The starting design was a 91-residue minibinder modelled against a phosphoesterase from Eubacteriales, or possibly one domain of that enzyme. All structures here were computed, and every gain or loss is an estimate from computation, not a measurement.

Target sequence: MKIVVFSDSHGAVSNMEDVIRREHPELVLHLGDLCRDIEEIQRRFPQQTIQNVCGNCDGFTETPDQRILRVEGKRILMMHGHRYNVKLTYASAAYAAREAEADILLFGHTHIPYCEQVDGLWMLNPGSCGGRGATYGVISLENGEVMCYTVGIAPER

Starting binder sequence: MRVEVVESSEEIKERFFERFERNAEEIARAYRRDFSLERAKEAARDQKAEGDPRFFEFNAEVFLAALPEAESVSEEEKRELRRFVRRLLSQ

Predicted starting complex, target first:
Amino acid sequence: MKIVVFSDSHGAVSNMEDVIRREHPELVLHLGDLCRDIEEIQRRFPQQTIQNVCGNCDGFTETPDQRILRVEGKRILMMHGHRYNVKLTYASAAYAAREAEADILLFGHTHIPYCEQVDGLWMLNPGSCGGRGATYGVISLENGEVMCYTVGIAPER
Amino acid sequence: MRVEVVESSEEIKERFFERFERNAEEIARAYRRDFSLERAKEAARDQKAEGDPRFFEFNAEVFLAALPEAESVSEEEKRELRRFVRRLLSQ
């Protein structure tokens, strides 16, 4: 199973569309900033399974600021990260993930791609999928094994 | 193959804040090596402006718990941050 993770799109809908067409993911996750960008993706890909959370730039919204998903037996805590001060330290977000018994923590906000497994917890920040140096994240779930990594997006012409 | 939302945002937050002081102290121990005065003040300001008082108070307690042993900050800078955070908390 392939999962594509976007964050901090800030209007870069075309980048997300190009990645989905290339990767053919079963699931797309979006970590906020901006919810309206992933809503446009859902309109362009009506059959795509998508889950999202809101970020600090999303204003008042019905979209929650975090979720725990179960996907193929794995628990995924997804958040934008701004409430947990991820620009200062990952420690608060990691602590929340461990208390939730998450296998995978997803956070954004920093626009800095990050991927590490620390004491059994996968921590993935897909970076920003818009602007200079755009990136996204990938999660592979196969036979109970988790693999996470980040991928660069080529600049638009 | 199924994607299931298994906990609400409020359930996650209630569990996280249930052990408020312990969680803040644990996080402060991990955080103090990366401490930056400018970035801590910026984060405190942003958290206050967001209007989520539980996260603001929690993050403020993490800052205050980290300060006594933050090696990257002078004693004067520690006093400055304490005053700044306490002022924001009193508003």

The binder's first strand paired with a target strand through backbone hydrogen bonds to the target's Ile68 and Arg70. Its first helix ran from the target's Asp65 across a helix bearing Tyr95 and Glu99, while its second and third helices met the target loop from His82 to Thr89.

Each round mutated the reference, meaning the best design so far, and was judged against it. Residues below are the binder's unless assigned to the target.

## Round 1: Ser8Thr

Ser8, in the loop between the strand and the first helix, had no lasting contact with the target. Threonine here was predicted to diminish binding greatly. It made no lasting contact either. Elsewhere, Arg22 gained a hydrogen bond to target Tyr95 and Asn59 lost its packing against target Asn85, but these shifts do not explain so large a drop.

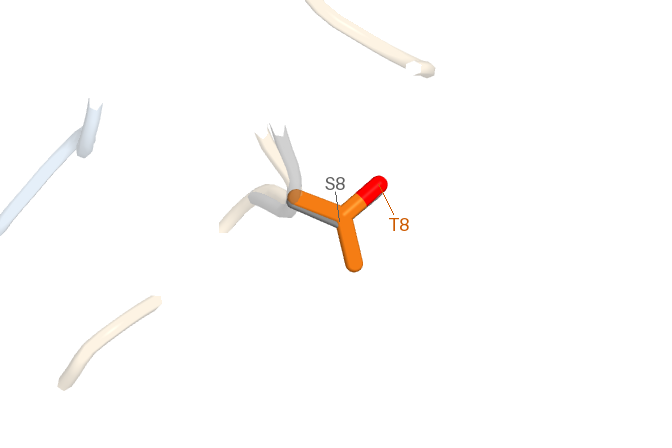
Ser8Thr, with the old side chain gray and the new one orange; target residues are blue in close-ups, but none is near enough to appear here. These views use one predicted model apiece and draw its polar contacts as dashes; only those that persist from model to model count as bonds in the text.

## Round 2: Ile12Met

Ile12, on the first helix, rested against target Gln66, Arg67 and Ile68. The methionine variant scored far below the reference. Met12 kept those neighbors, but Glu7 lost its salt bridge to target Arg75, and Arg15 left target Ala100. A compact, branched side chain may hold this junction of strand and helix better than a long, flexible one.

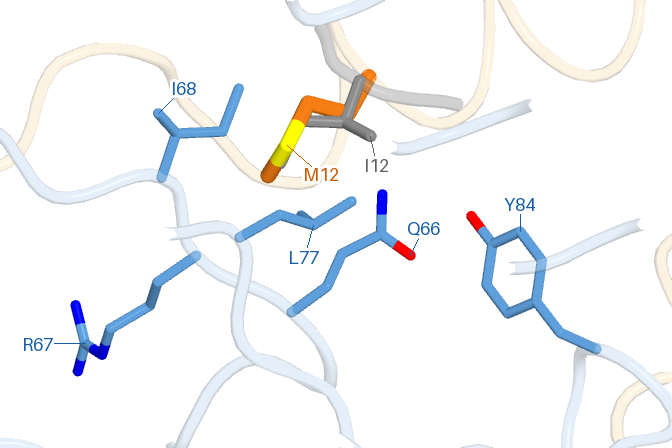
Ile12Met beside target Gln66, Arg67, Ile68, Leu77 and Tyr84.

## Round 3: Asn59Ile

From the third helix, Asn59 hydrogen-bonded to the backbone of target Arg83 and to target Asn85, against which it also lay. Predicted binding was reduced with isoleucine, which only grazed target Asn85. A hydrocarbon side chain cannot replace an amide's hydrogen bonds, and that was the likely cost.

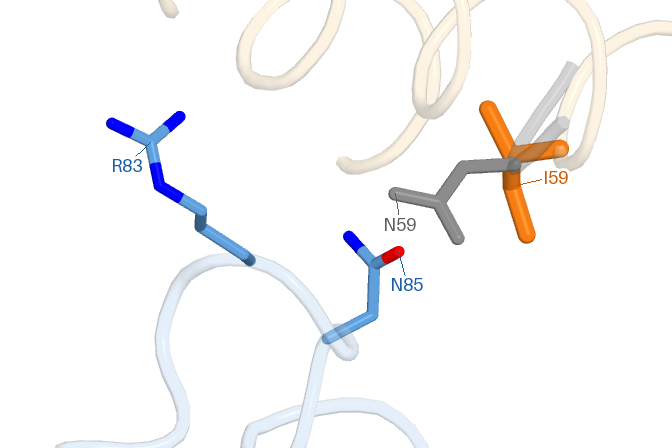
Asn59Ile with target Arg83 and Asn85.

## Round 4: Glu4Pro

Glu4, in the strand, held target Arg70 through both backbone hydrogen bonding and a salt bridge. Proline was expected to hurt badly. Pro4 lay against target Leu27 and Thr49 instead, and Val5, Val6 and Ser9 each lost a contact. Proline has neither a backbone NH nor a charge, so it probably disrupted the strand pairing as well as removing the salt bridge.

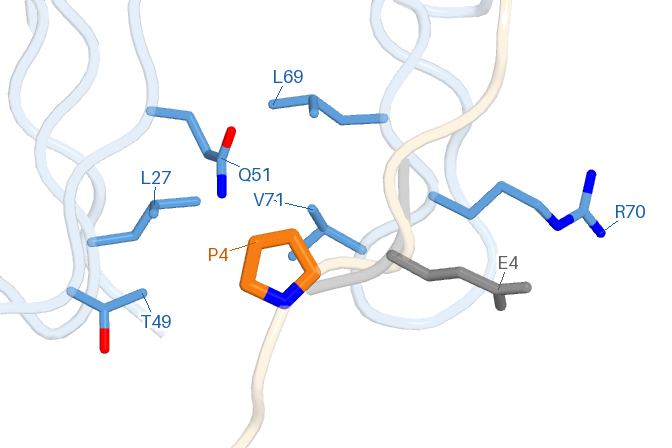
Glu4Pro among target Leu27, Thr49, Gln51, Leu69, Arg70 and Val71.

## Round 5: Asn23Asp

Asn23, on the first helix, leaned against target Tyr95 and hydrogen-bonded to it. Aspartate was predicted to boost binding, and this variant became the reference.

Asp23 kept both interactions, despite bringing a negative charge near target Glu99. Arg32 now met target Leu88 and Thr89, and Phe58 met target Ser92. The carboxylate may accept a stronger hydrogen bond from tyrosine, or the benefit may have come from the added packing.

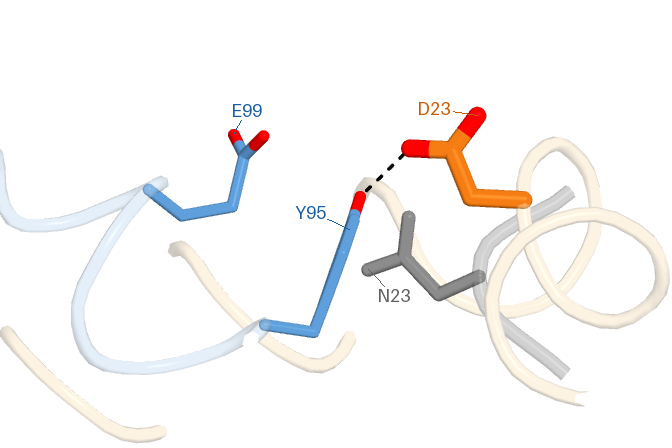
Asn23Asp with target Tyr95 and Glu99.

## Round 6: Lys13Glu

Lys13, on the first helix, formed a salt bridge with target Asp65. Reversing its charge reduced predicted binding. Glu13 put an acid beside an acid, so the likely reason was attraction turning into repulsion. Ile27 also lost touch with target Ser92, and Arg32 with target Leu88.

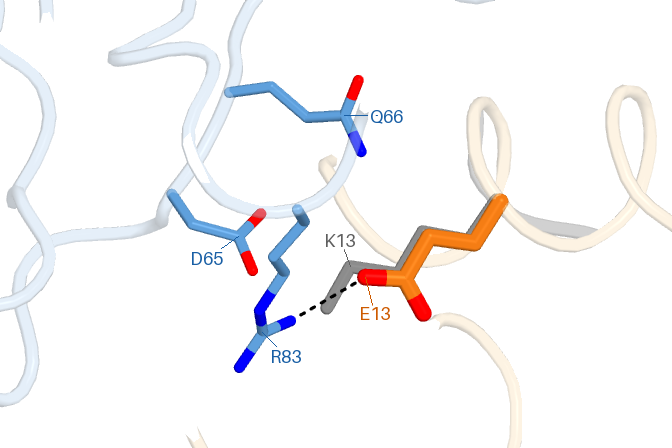
Lys13Glu near target Asp65, Gln66 and Arg83.

## Round 7: Ser36Thr, Arg39Glu and Phe84Tyr

Arg39, on the second helix, brushed target Lys87 and Leu88, while Ser36 in a loop and Phe84 on the fourth helix had no consistent target partner. Together, the mutations scored below the reference. None of the new side chains engaged the target, and the losses included the salt bridge from Asp52 to target Arg83. The effect may have been indirect and cannot be assigned to one mutation.

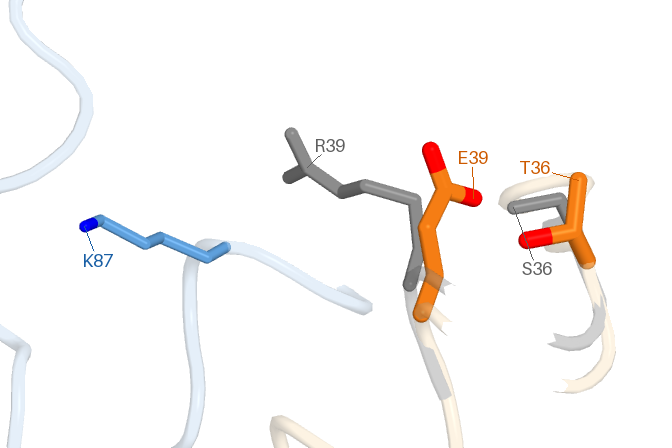
Arg39Glu and Ser36Thr, shown with target Lys87.

## Round 8: Val5Leu, Glu7Asp and Arg39Asn

In the strand, Val5 touched target Leu69, and Glu7 lay against target Ile68 while forming a salt bridge with target Arg75. Arg39 skimmed target Lys87 and Leu88. This combination was expected to hurt considerably.

Leu5 added contact with target Arg67, but Asp7 hardly reached its former partners and Asn39 had none. Aspartate is a carbon shorter than glutamate, making the lost salt bridge a plausible cause, though it was not tested alone.

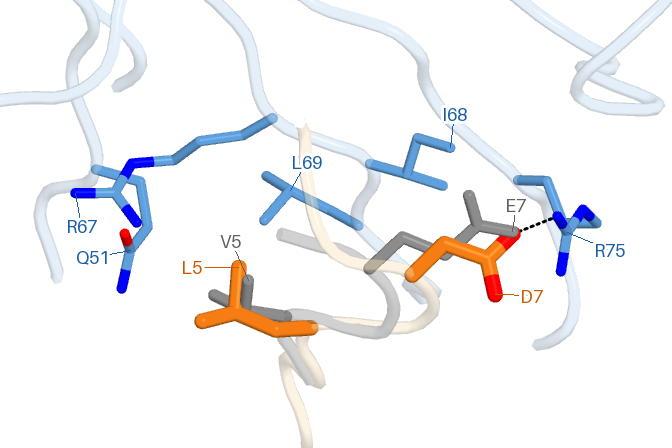
Val5Leu and Glu7Asp with target Gln51, Arg67, Ile68, Leu69 and Arg75.

## Round 9: Asp23Glu

Asp23 sat against target Tyr95 and hydrogen-bonded to it, close to target Glu99. With glutamate, predicted binding was sharply reduced. Glu23 still touched the tyrosine but lost the hydrogen bond, and Arg32 came away from target Leu88 and Thr89. Asparagine and aspartate had both made that bond, which suggests that it depends on a short side chain.

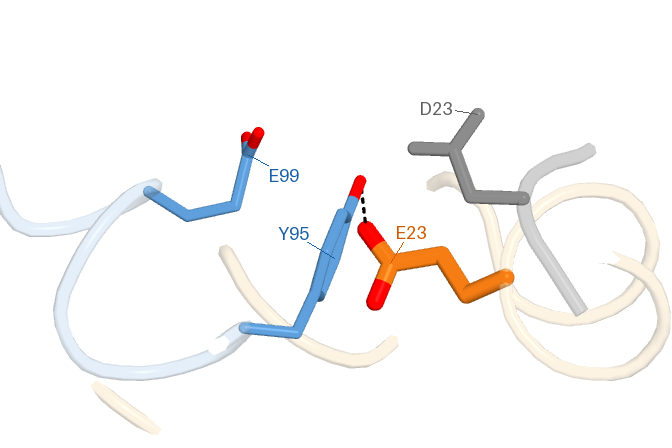
Asp23Glu with target Tyr95 and Glu99.

## Round 10: Lys13Phe, Asp23Asn and Ala43Asp

Lys13 paired with target Asp65, Asp23 bonded to target Tyr95, and Ala43, on the second helix, rested on target Leu88. The triple mutant scored far below the reference. Its placement on the target was too uncertain for contacts to be read. The mutations removed a salt-bridging charge, undid round 5 and put an acid where a leucine had been the neighbor, and any of these could have contributed.

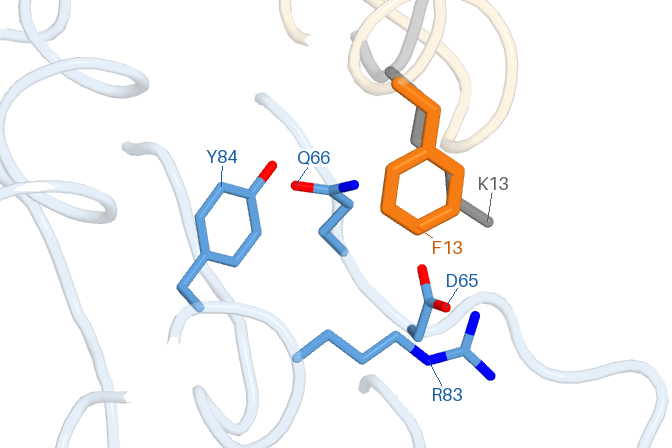
Lys13Phe with target Asp65, Gln66, Arg83 and Tyr84.

## Round 11: Ala30Gly

Ala30, at the end of the first helix, made only glancing contact with target Thr89 and Ala91. Glycine was predicted to diminish binding substantially. The faint contacts remained, and Arg15 even gained a hydrogen bond to the backbone of target Glu99. Glycine can loosen a helix, but the contacts themselves offer no explanation.

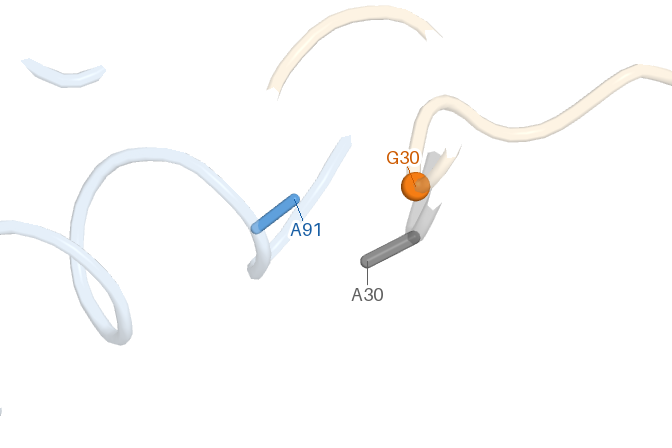
Ala30Gly next to target Ala91.

## Round 12: Met1Arg

The binder's N-terminal Met1 nestled against target Met1, Glu26 and Thr49. Arginine in its place was expected to hurt. Arg1 found no stable partner, and Arg32 lost its contacts with target Leu88 and Thr89. Arg2 gained a salt bridge to target Glu72, which apparently did not make up for the lost packing.

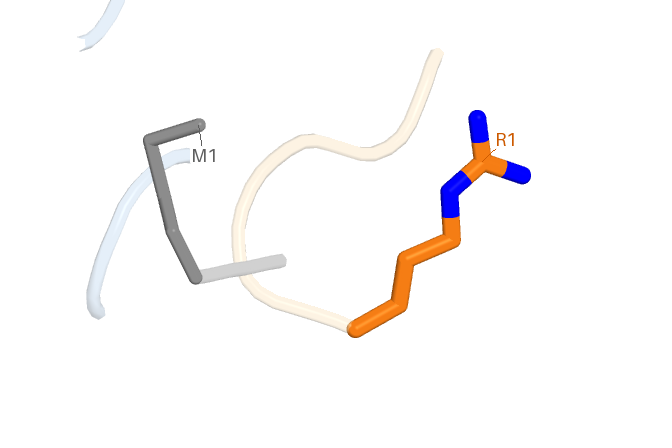
Met1Arg, with the old binder laid onto the new pose and no target residue near enough to draw.

## Round 13: Ala30Gly, Arg39Glu and Glu50Asp

Ala30 lightly touched target Thr89 and Ala91, Arg39 did the same with target Lys87 and Leu88, and Glu50, on the second helix, lay against target His82. Predicted binding was improved, and the reference now carried all three mutations along with Asp23.

Asp50 hydrogen-bonded to target His82 and both touched and formed a salt bridge with target Arg83. The Gly30 backbone bonded to target Thr89, while Glu39 stayed clear of the target. Arg15 gained contacts with target Glu99.

The shorter acid at position 50 is a tempting explanation, but it was never isolated. Ala30Gly had scored far below the same reference on its own, so its effect may depend on the mutations that accompany it.

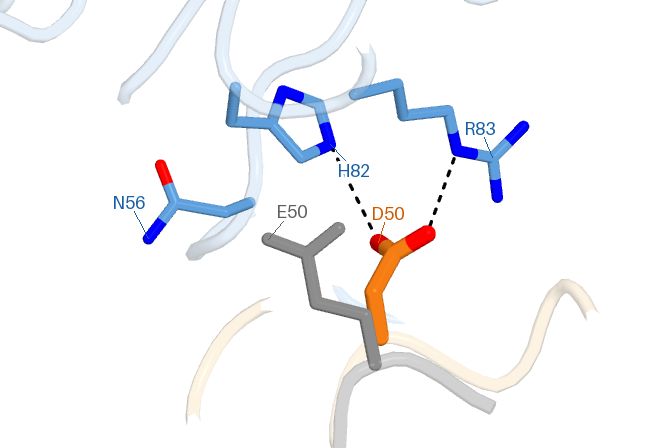
Glu50Asp with target Asn56, His82 and Arg83.

## Round 14: Phe35Tyr

Phe35, in the loop after the first helix, leaned on target Leu88. The tyrosine variant scored below the reference. Tyr35 kept that contact and nothing else changed, leaving the cause unclear. Its added hydroxyl may have been poorly suited to a nonpolar setting.

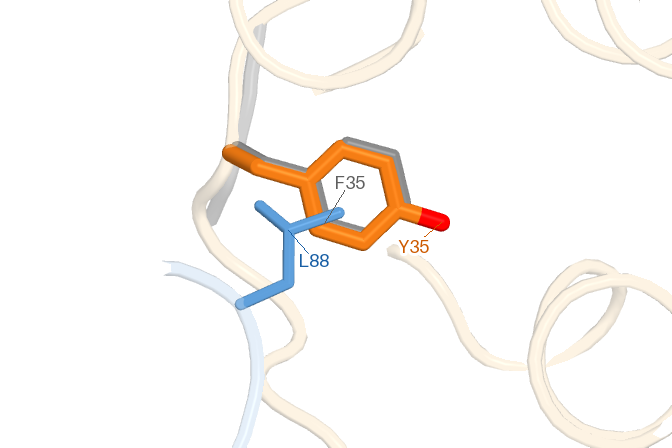
Phe35Tyr against target Leu88.

## Round 15: Ile12Thr, Phe55Met and Phe58Arg

Ile12 fitted against target Gln66, Arg67, Ile68 and Leu77. On the third helix, Phe55 covered target Arg83 and Tyr84, and Phe58 touched target Ser92. Replacing all three was predicted to diminish binding severely.

Thr12 kept only target Gln66, Met55 kept only target Tyr84, and Arg58 disengaged. Reduced hydrophobic packing was the likely cause, although each mutation's share is unknown.

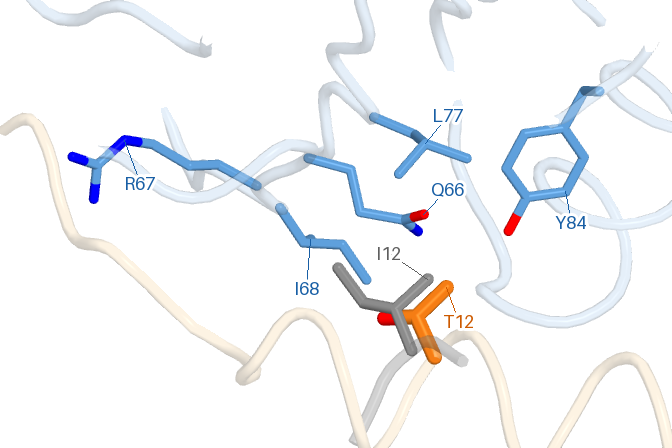
Ile12Thr among target Gln66, Arg67, Ile68, Leu77 and Tyr84.

## Round 16: Asn59Tyr

In this reference, Asn59 bonded to the backbone of target Arg83 and rested against target Asn85. Tyrosine reduced predicted binding. The ring kept the packing but lost the hydrogen bond, and Phe35 and Phe63 slipped off target Leu88. Isoleucine had lost the same bond, suggesting that this site favors a small hydrogen-bond donor.

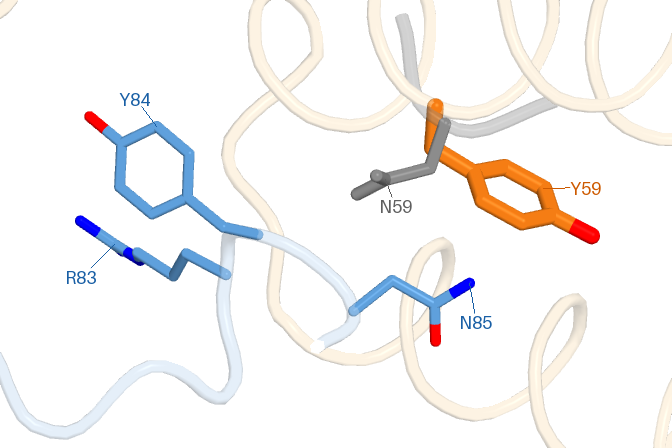
Asn59Tyr with target Arg83, Tyr84 and Asn85.

## Round 17: Glu7Arg, Arg19Asn and Ala40Arg

Glu7 touched target Ile68 and paired with target Arg75. Arg19, on the first helix, formed a salt bridge with target Glu99 and a backbone hydrogen bond with target Tyr95. Ala40, on the second helix, just reached target Leu88. The set was expected to hurt a great deal.

Arg7 placed a positive charge near target Arg75, Asn19 kept only a hydrogen bond to target Glu99, and Arg40 settled against target Leu88. The lost charge pairing probably outweighed the new packing, though no mutation can be singled out.

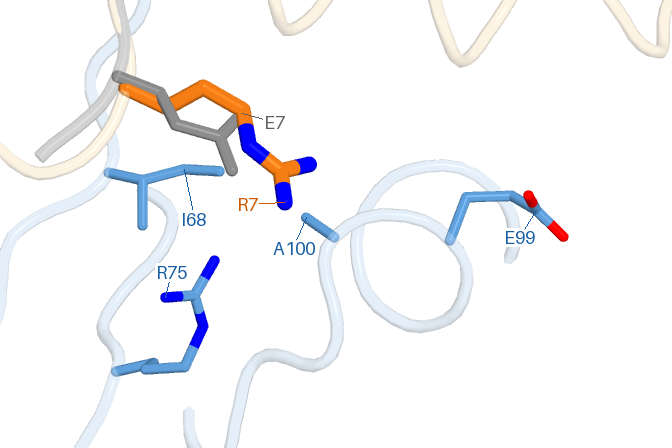
Glu7Arg with target Ile68, Arg75, Glu99 and Ala100.

## Round 18: Arg15Leu

Arg15, on the first helix, lay across target Glu99 and Ala100 and hydrogen-bonded to the backbone of that glutamate. The leucine variant scored well below the reference, by a wide margin. Leu15 made no lasting contact. Glu7 and Ser9 gained backbone bonds to the target strand region, but Glu7, Ile12 and Phe16 lost side-chain contacts. Arginine's reach and hydrogen-bonding tip probably both mattered.

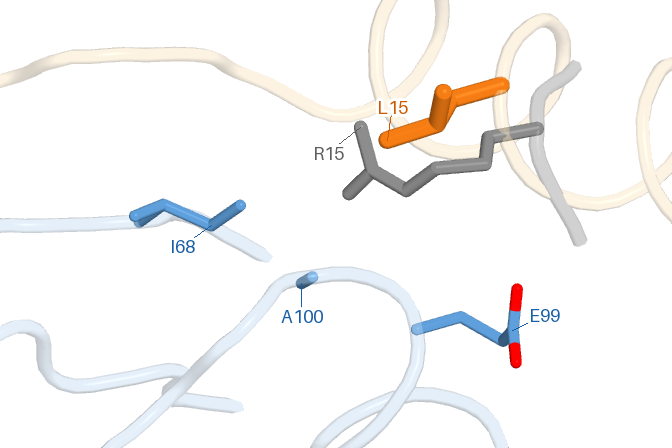
Arg15Leu with target Ile68, Glu99 and Ala100.

## The final design

The best design overall came from round 13 and carried Asn23Asp, Ala30Gly, Arg39Glu and Glu50Asp. It scored far above the starting design, with a confidently predicted interface.

Final binder sequence: MRVEVVESSEEIKERFFERFERDAEEIARGYRRDFSLEEAKEAARDQKADGDPRFFEFNAEVFLAALPEAESVSEEEKRELRRFVRRLLSQ

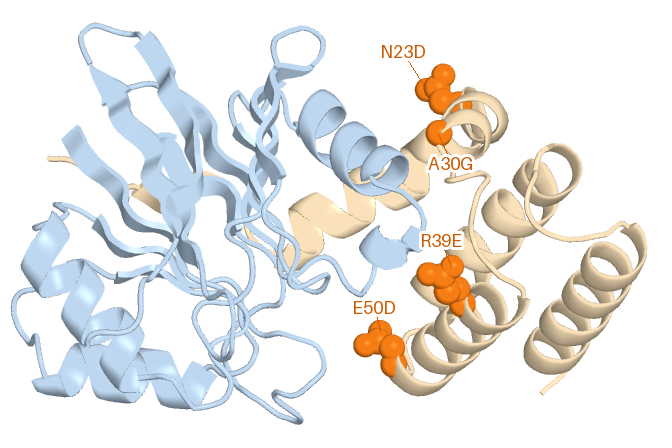
The final complex, with the target pale blue, the binder pale orange and the side chains that differ from the start as orange spheres.

## What this target wants

The predictions favor a binder strand that pairs with target Ile68 and Arg70, flanked by the packing of Met1 and the branched Ile12. They also favor complementary charges: Glu4 and Glu7 facing target Arg70 and Arg75, and Lys13 and Arg19 facing target Asp65 and Glu99. Position 15 appears to need a long hydrogen-bond donor such as arginine.

Short polar side chains suited the other sites, with Asp23 at target Tyr95, Asn59 at the backbone of target Arg83 and, less certainly, Asp50 at target His82 and Arg83. Nonpolar contact completed the modelled interface, with Phe16 and Phe55 against target Tyr84, and Phe35, Ala43 and Phe63 around target Leu88.

The predictions argue against proline in the strand, reversed charges at salt bridges, a longer acid at position 23, bulkier replacements for Asn59 and Gly30 on its own. Even conservative changes such as Ser8Thr and Phe35Tyr were disfavored, so similar chemistry was no guarantee of similar predicted binding.